The target is NrdH-redoxin, a small redox protein from an Acidimicrobiaceae bacterium, and the binder is a nanobody.

Target sequence: MSDAVHVYWRPGCPFCPILRRGLEKRGIATIEHDIWSDEEAAEVVRSFARGNETVPTVVIGDVGFVNPTAGAIEQYLRDHAPNLFLDT

Starting nanobody: QVQLVESGGGLVQAGGSLRLSCAASGFTSSITYAGWYRQAPGKEREFVAAIDWDDGDTYYADSVKGRFTISRDNAKNTVYLQMNSLKPEDTAVYYCAVAEGYITGDHGPEEYWGQGTQVTVSS

This is the structural model for those sequences.
Amino acid sequence: MSDAVHVYWRPGCPFCPILRRGLEKRGIATIEHDIWSDEEAAEVVRSFARGNETVPTVVIGDVGFVNPTAGAIEQYLRDHAPNLFLDT
Amino acid sequence: QVQLVESGGGLVQAGGSLRLSCAASGFTSSITYAGWYRQAPGKEREFVAAIDWDDGDTYYADSVKGRFTISRDNAKNTVYLQMNSLKPEDTAVYYCAVAEGYITGDHGPEEYWGQGTQVTVSS
């Protein structure tokens, strides 16, 4: 199981600041990837979004979440990886 | 079929108010985000406001902060934009956008757009 929450975003993405703020408020540490400056990050998004570069996209282990809310990510972590809430 | 129906546009004098509505239907999963964009003739489409459908958190373009308020009604799948203190530079076609969220492998297109509603602010 991956031990990190990977957030994929781009400049100008209006939903991306909302998600990042929501994750921060919930105490969820993230590793953030700007898909416009990192082609490998863009490829990751395309692999989960059927070839589209849809952001925000969150990846935890092998699971991709396209356009997730912070609340949905929180619920997933509580159910499957509660250790990722605390930045230990 | 996903459908977005916008309403509430029109002509208003500077300093006035308008309320836009966007009713969404046909989704197979939950809405995750909704937002408003606008486009004036000869300009690129620009972001106006967005809302997290789950917890109601909002994000605004600097040019509209304090004047515009986005909100939603979960029961009606409807997003609103209350526009106050309107200025001539707010004149544009306003587009509703709605996002669906999914976990890998479940869905087609993730983002839907309305046909737009004209807002004209006269000086």

The site combines a nonpolar patch (target P14, F15, P17 and I18), a basic helix face (R21, K25 and R26), and a strand and loop running from D62 to T69, with F48 and R50 nearby. In the starting nanobody, CDR1 meets the nonpolar patch and the loop, CDR2 brings acidic side chains to the basic helix, and CDR3 pairs with the strand through backbone hydrogen bonds.

Numbering is sequential along each chain, with no antibody scheme. All structures and mutational effects here are computed predictions, not measurements. Each mutant is built on and compared with the reference, the best design up to that point.

## Mutant 1: G101M/T104S

Predicted affinity increases with G101M/T104S, and this CDR3 mutant becomes the reference. G101 only grazes target V66 and N67, whereas methionine lies against F65, N67, P68 and A72. S104 keeps the threonine's hydrogen bonds to target G64 and its contact with F48. The added packing could explain the gain, but both residues change together and contacts shift elsewhere, so neither can take the credit.

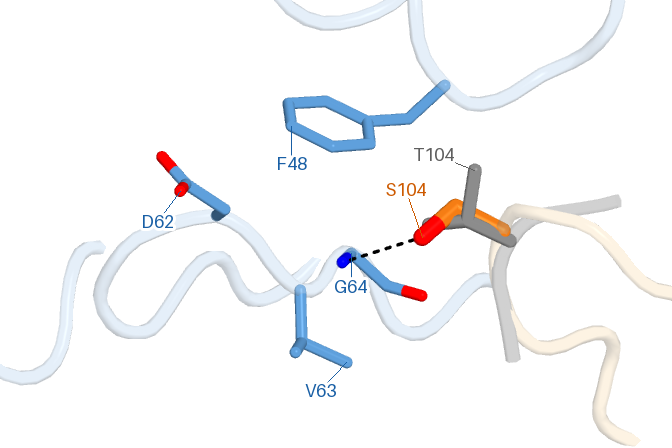
T104S beside target F48, V63 and G64, with the old side chain in gray, the new one in orange and target residues in blue. Here and below, any dashes link polar atoms that lie close in one sampled model; the discussion ignores those that don't recur across predictions.

## Mutant 2: D54S/S104V

D54S/S104V is computed to be strongly unfavorable and is dropped. In the reference, D54 in CDR2 hydrogen-bonds to target T69, and the hydroxyl of binder S104 to the backbone of target G64. Serine removes the charge at 54, and valine removes the hydroxyl at 104. Either could matter, but the mutant cannot be placed reliably on the target, leaving no new contacts to interpret.

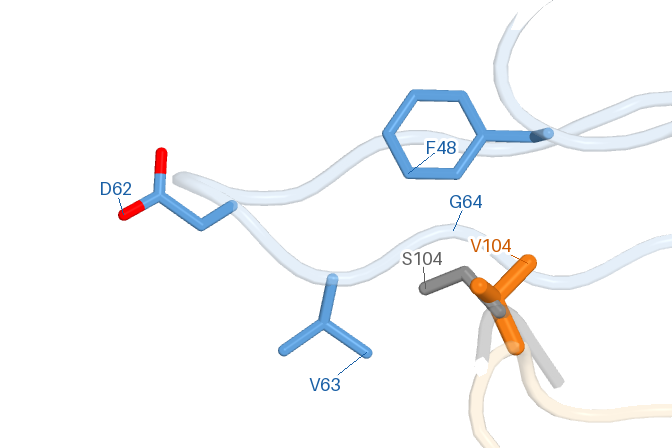
S104V with target F48, D62, V63 and G64.

## Mutant 3: D55E/A99V

With D55E/A99V the modelled interaction gets stronger, and both mutations are carried forward. In CDR2, E55 forms the same salt bridges to target K25 and R26 as the aspartate. At the start of CDR3, A99 rests against target N67, while valine also reaches F15. A little more hydrocarbon against that aromatic ring is the likelier source of the gain, though this pair alone cannot establish it.

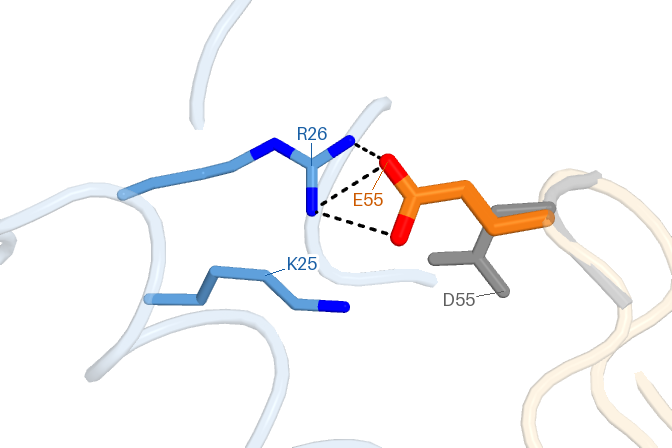
D55E with target K25 and R26.

## Mutant 4: T32V/E55P

T32V/E55P is expected to reduce affinity, so the reference stands. In CDR1, valine preserves the contact of T32 with target T69 but has no hydroxyl to bond to the N67 backbone. Proline at 55 gives up the salt bridges to target K25 and R26 and merely brushes R26. Both mutations remove polar interactions, and either may contribute.

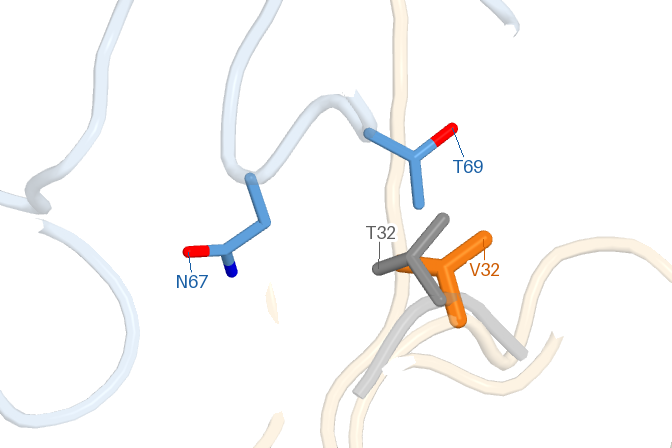
T32V next to target N67 and T69.

## Mutant 5: M101G

M101G, which restores the original CDR3 glycine, is computed to be favorable and enters the reference. The methionine's packing against target N67, P68 and A72 gives way to glancing contact with V66 and N67. Meanwhile, the backbone of binder E100 regains a hydrogen bond to target N67, and target K25 switches partners from binder E55 to D57. Glycine's flexibility may let the loop settle in a way that outweighs the lost packing.

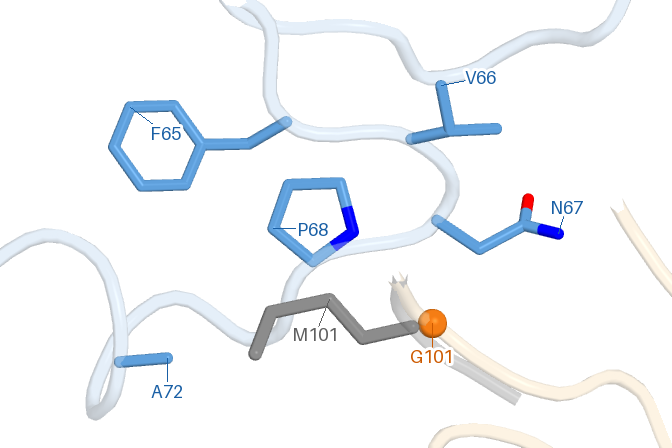
M101G among target F65, V66, N67, P68 and A72.

## Mutant 6: Y33F/D52I

Predicted affinity decreases sharply with Y33F/D52I, which is discarded. In the reference, Y33 of CDR1 nestles among target F15, I18, N67, P68 and T69 and hydrogen-bonds to the P68 backbone. D52 of CDR2 lies against target I18 and T69. Phenylalanine lacks the hydroxyl for that bond, and isoleucine replaces a small charged group with branched hydrocarbon. The mutant's modelled position is too uncertain to separate these effects.

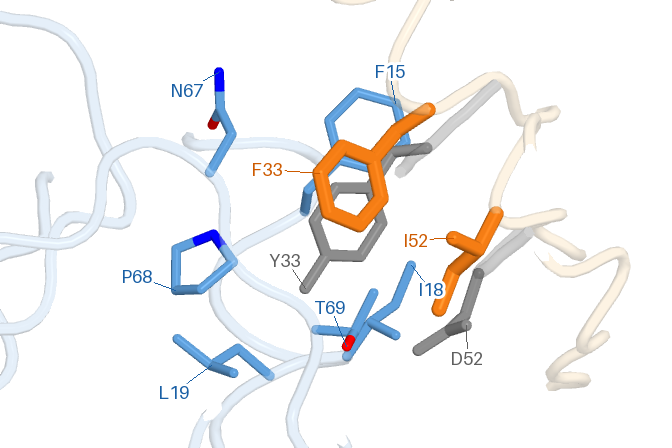
Y33F and D52I with target F15, I18, N67, P68 and T69.

## Mutant 7: D52I/V99A

D52I/V99A makes the modelled interaction much weaker and is not kept. Again, no dependable structure of the complex emerges. Alanine shortens the side chain that reaches target F15, while isoleucine replaces the aspartate beside target I18 and T69. D52I is common to this mutant and the previous one, which makes it suspect, although neither tests it alone.

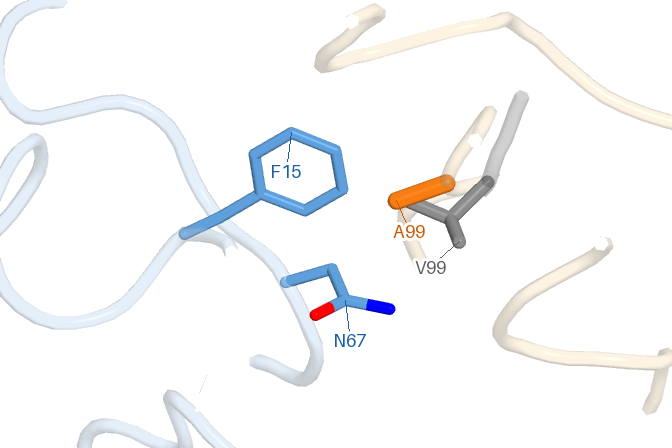
V99A beside target F15 and N67.

## Mutant 8: E55D/H107E

E55D/H107E leaves predicted affinity about the same, and the reference is retained. Either acid at binder position 55 forms a salt bridge with target R26, so length seems unimportant there. In CDR3, H107 only skims target R50, and glutamate does no more, despite its complementary charge.

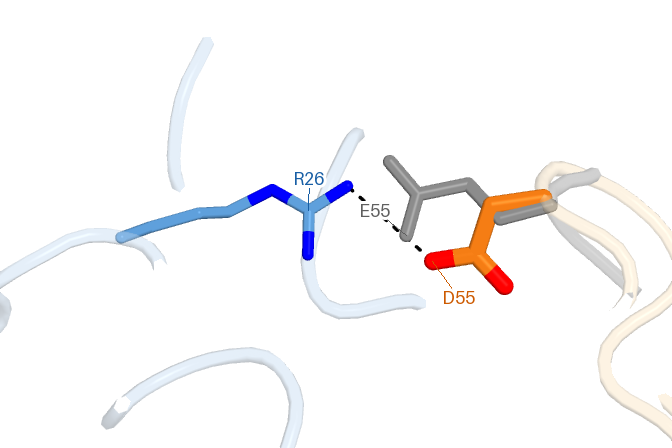
E55D with target R26.

## Mutant 9: A34R

A34R is expected to reduce affinity greatly and is set aside. This CDR1 alanine sits at the fringe of target F15, and arginine finds no stable partner on the target. Its neighbors suffer too: binder T32 and D54 lose their hydrogen bonds to target N67 and T69, and binder Y33 loses contact with N67. Probably the long, charged side chain does not fit and disturbs the loops around it.

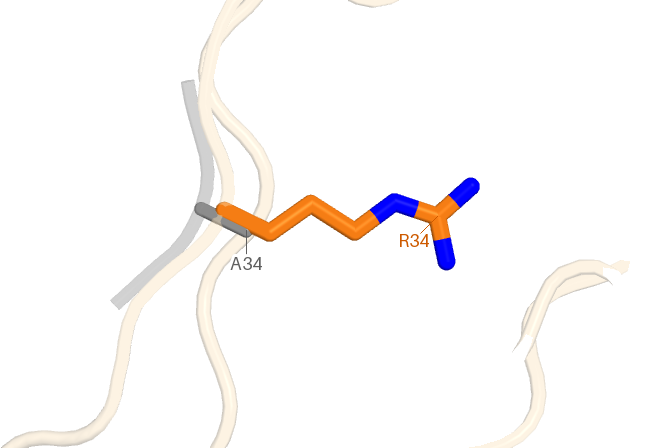
A34R, with no target residue near enough to be shown.

## Mutant 10: Y33H/P109Y

Y33H/P109Y is computed to be highly unfavorable, leaving the reference in place. Histidine still touches target F15 but loses the tyrosine's contacts with I18 and the N67 to T69 loop, including the hydrogen bond. In CDR3, Y109 rests on target T54, which proline hardly reaches. The contacts point toward the smaller, more polar ring at 33, though a cost from replacing the proline cannot be excluded.

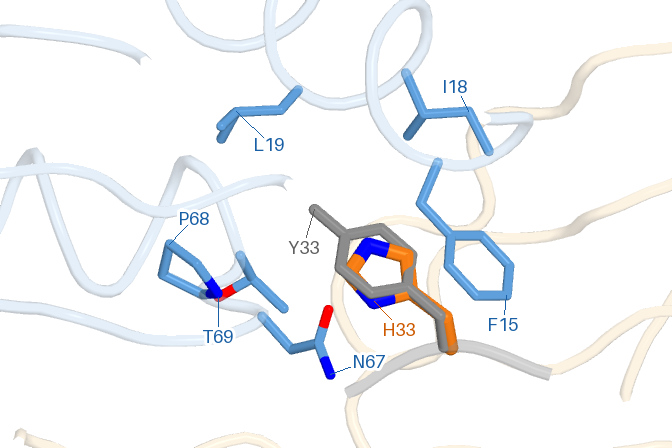
Y33H among target F15, I18, N67, P68 and T69.

## Mutant 11: T32V

With T32V alone, predicted affinity decreases steeply, so threonine stays. Valine has nearly the same shape and sits against target N67 and T69, but cannot hydrogen-bond to the N67 backbone. Binder Y33 also loses contact with target P68, and binder D54 its bond to target T69. The hydroxyl appears to help hold this part of the nanobody in register, consistent with the decline for T32V/E55P.

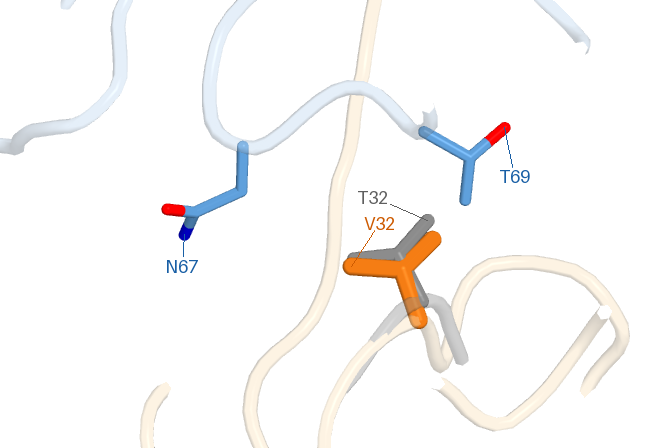
T32V with target N67 and T69.

## Mutant 12: G108S

G108S has little effect on the modelled interaction and is not adopted. This CDR3 glycine makes only fleeting contact with target R50, and serine adds an equally light touch on N52. The position seems peripheral, with room for a small side chain but little for it to hold.

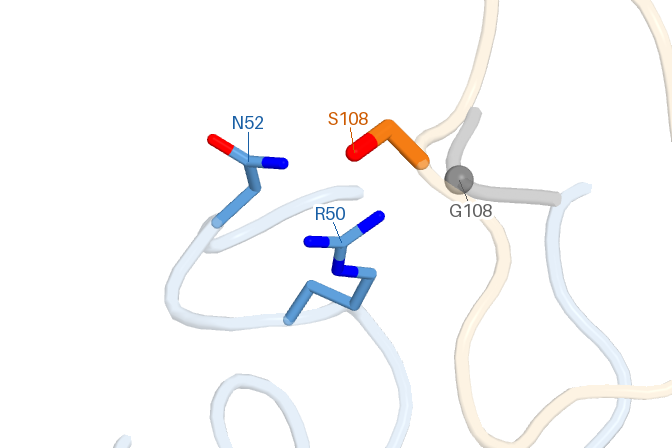
G108S near target R50 and N52.

## Mutant 13: E55D/S104T

E55D/S104T is computed to be roughly neutral, and the reference is unchanged. D55 keeps the salt bridge to target R26, and T104 keeps the packing with target F48 and the hydrogen bonds to G64. Binder D54 loses its bond to target T69 at no apparent cost. Because this mutant differs from the starting nanobody only by A99V, it singles out that valine as the main source of the improvement so far.

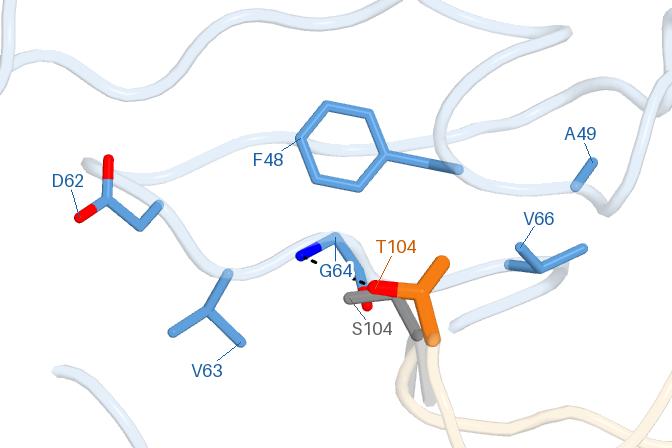
S104T beside target F48, V63, G64 and V66.

## Mutant 14: Y33N/S104T

The modelled interaction gets far weaker with Y33N/S104T, and the mutant is dropped. Of the tyrosine's partners, asparagine retains only target F15. T104 still pairs with the backbone of target G64, though its side-chain hydrogen bond is missing here. Since S104T is tolerated in the previous mutant, the likely cause is that asparagine is too short and polar to replace the ring.

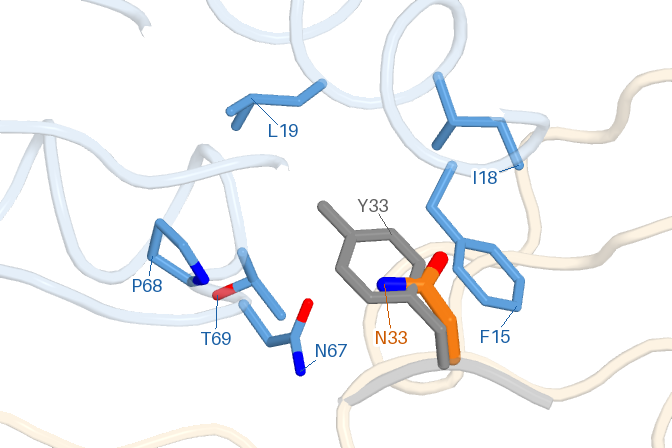
Y33N with target F15, I18, N67, P68 and T69.

## Mutant 15: H107Y

Predicted affinity is essentially unchanged by H107Y, so histidine remains. Tyrosine, like histidine and glutamate, scarcely reaches target R50. That such different side chains behave alike suggests this CDR3 position contributes little to the interface.

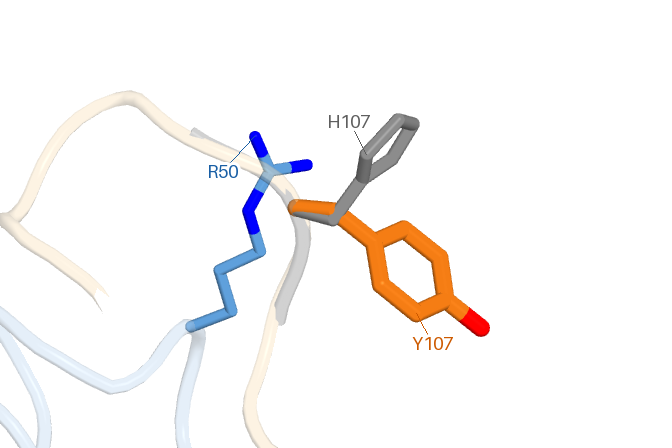
H107Y near target R50.

## Mutant 16: D52T/V99L

D52T/V99L is expected to reduce affinity and is not carried forward. Threonine at 52 stays against target T69 but loses the aspartate's contact with I18. Leucine at 99 meets target F15 and N67, just as valine does. The lost contact may be responsible, or the larger leucine may fit less comfortably; this pair cannot distinguish them.

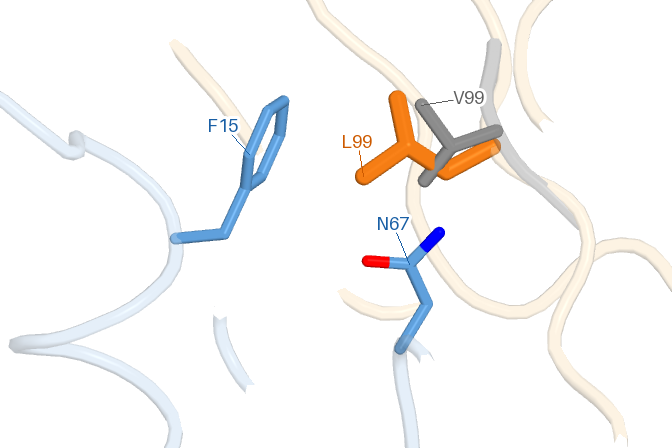
V99L beside target F15 and N67.

## Mutant 17: Y33R/G105I

Y33R/G105I brings a large decrease in predicted affinity, and the reference holds. Arginine touches target F15 and even hydrogen-bonds to the P68 backbone, but loses the broader packing against I18 and the loop. In CDR3, G105 grazes target R50, while isoleucine makes no lasting contact. Losing the glycine may hurt too, but the result suggests that a hydrogen bond at 33 cannot substitute for the ring.

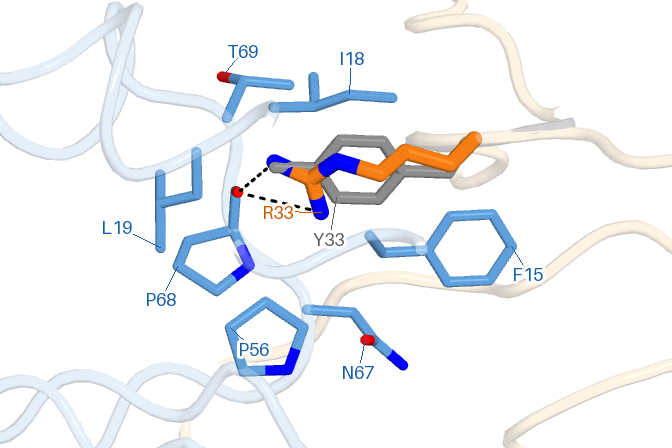
Y33R among target F15, I18, N67, P68 and T69.

## The final design

The best design overall is mutant 5, which carries D55E/A99V/S104-containing CDR loops: relative to the start, its mutations are D55E/A99V/T104S. Its predicted affinity is much higher than that of the starting nanobody, and its interface is modelled with confidence.

Final nanobody: QVQLVESGGGLVQAGGSLRLSCAASGFTSSITYAGWYRQAPGKEREFVAAIDWDEGDTYYADSVKGRFTISRDNAKNTVYLQMNSLKPEDTAVYYCAVVEGYISGDHGPEEYWGQGTQVTVSS

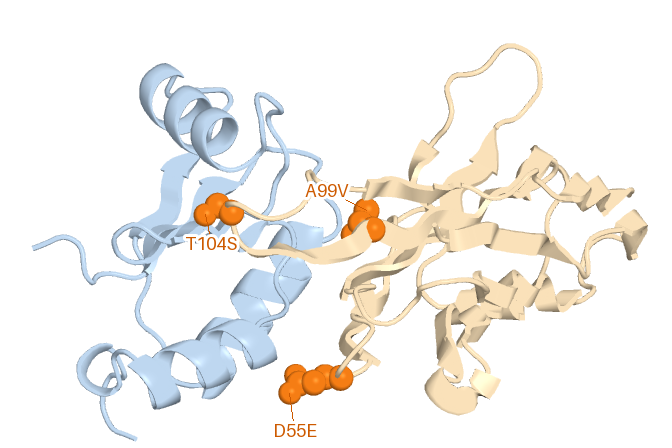
The final complex, with the target in pale blue, the nanobody in pale orange and the side chains that differ from the start as orange spheres.

## What the target wants from a binder

The predictions favor a close fit where target F15 and I18 meet the N67 to T69 loop. Tyrosine at binder position 33 supplies both a broad ring and a hydrogen bond to the target backbone, and every mutant replacing it fares much worse, although each carries a second mutation. Position 32 favors threonine, apparently for its hydroxyl. At 99, a compact valine against target F15 is the best-supported improvement. Binder F47, A50 and Y59 cover more of the nonpolar patch but are untested.

Around this center, the favored designs keep an acidic CDR2: aspartate at 52 and 54 beside target T69, either acid at 55 for target R26, and D57 facing target K25. In CDR3, Y102 and residue 104 pair with the backbone of the target strand, with serine or threonine at 104 offering a hydroxyl to target G64. Glycine is preferred over methionine at 101 once E55 and V99 are present. Binder positions 107 and 108 accept the substitutions tried without benefit.

The predictions argue against removing the hydroxyl at 32, replacing Y33, or putting a bulky charged residue at 34. Less certainly, since the evidence comes from paired mutations, they disfavor isoleucine or threonine at 52 and the combined loss of the D54 carboxylate and S104 hydroxyl.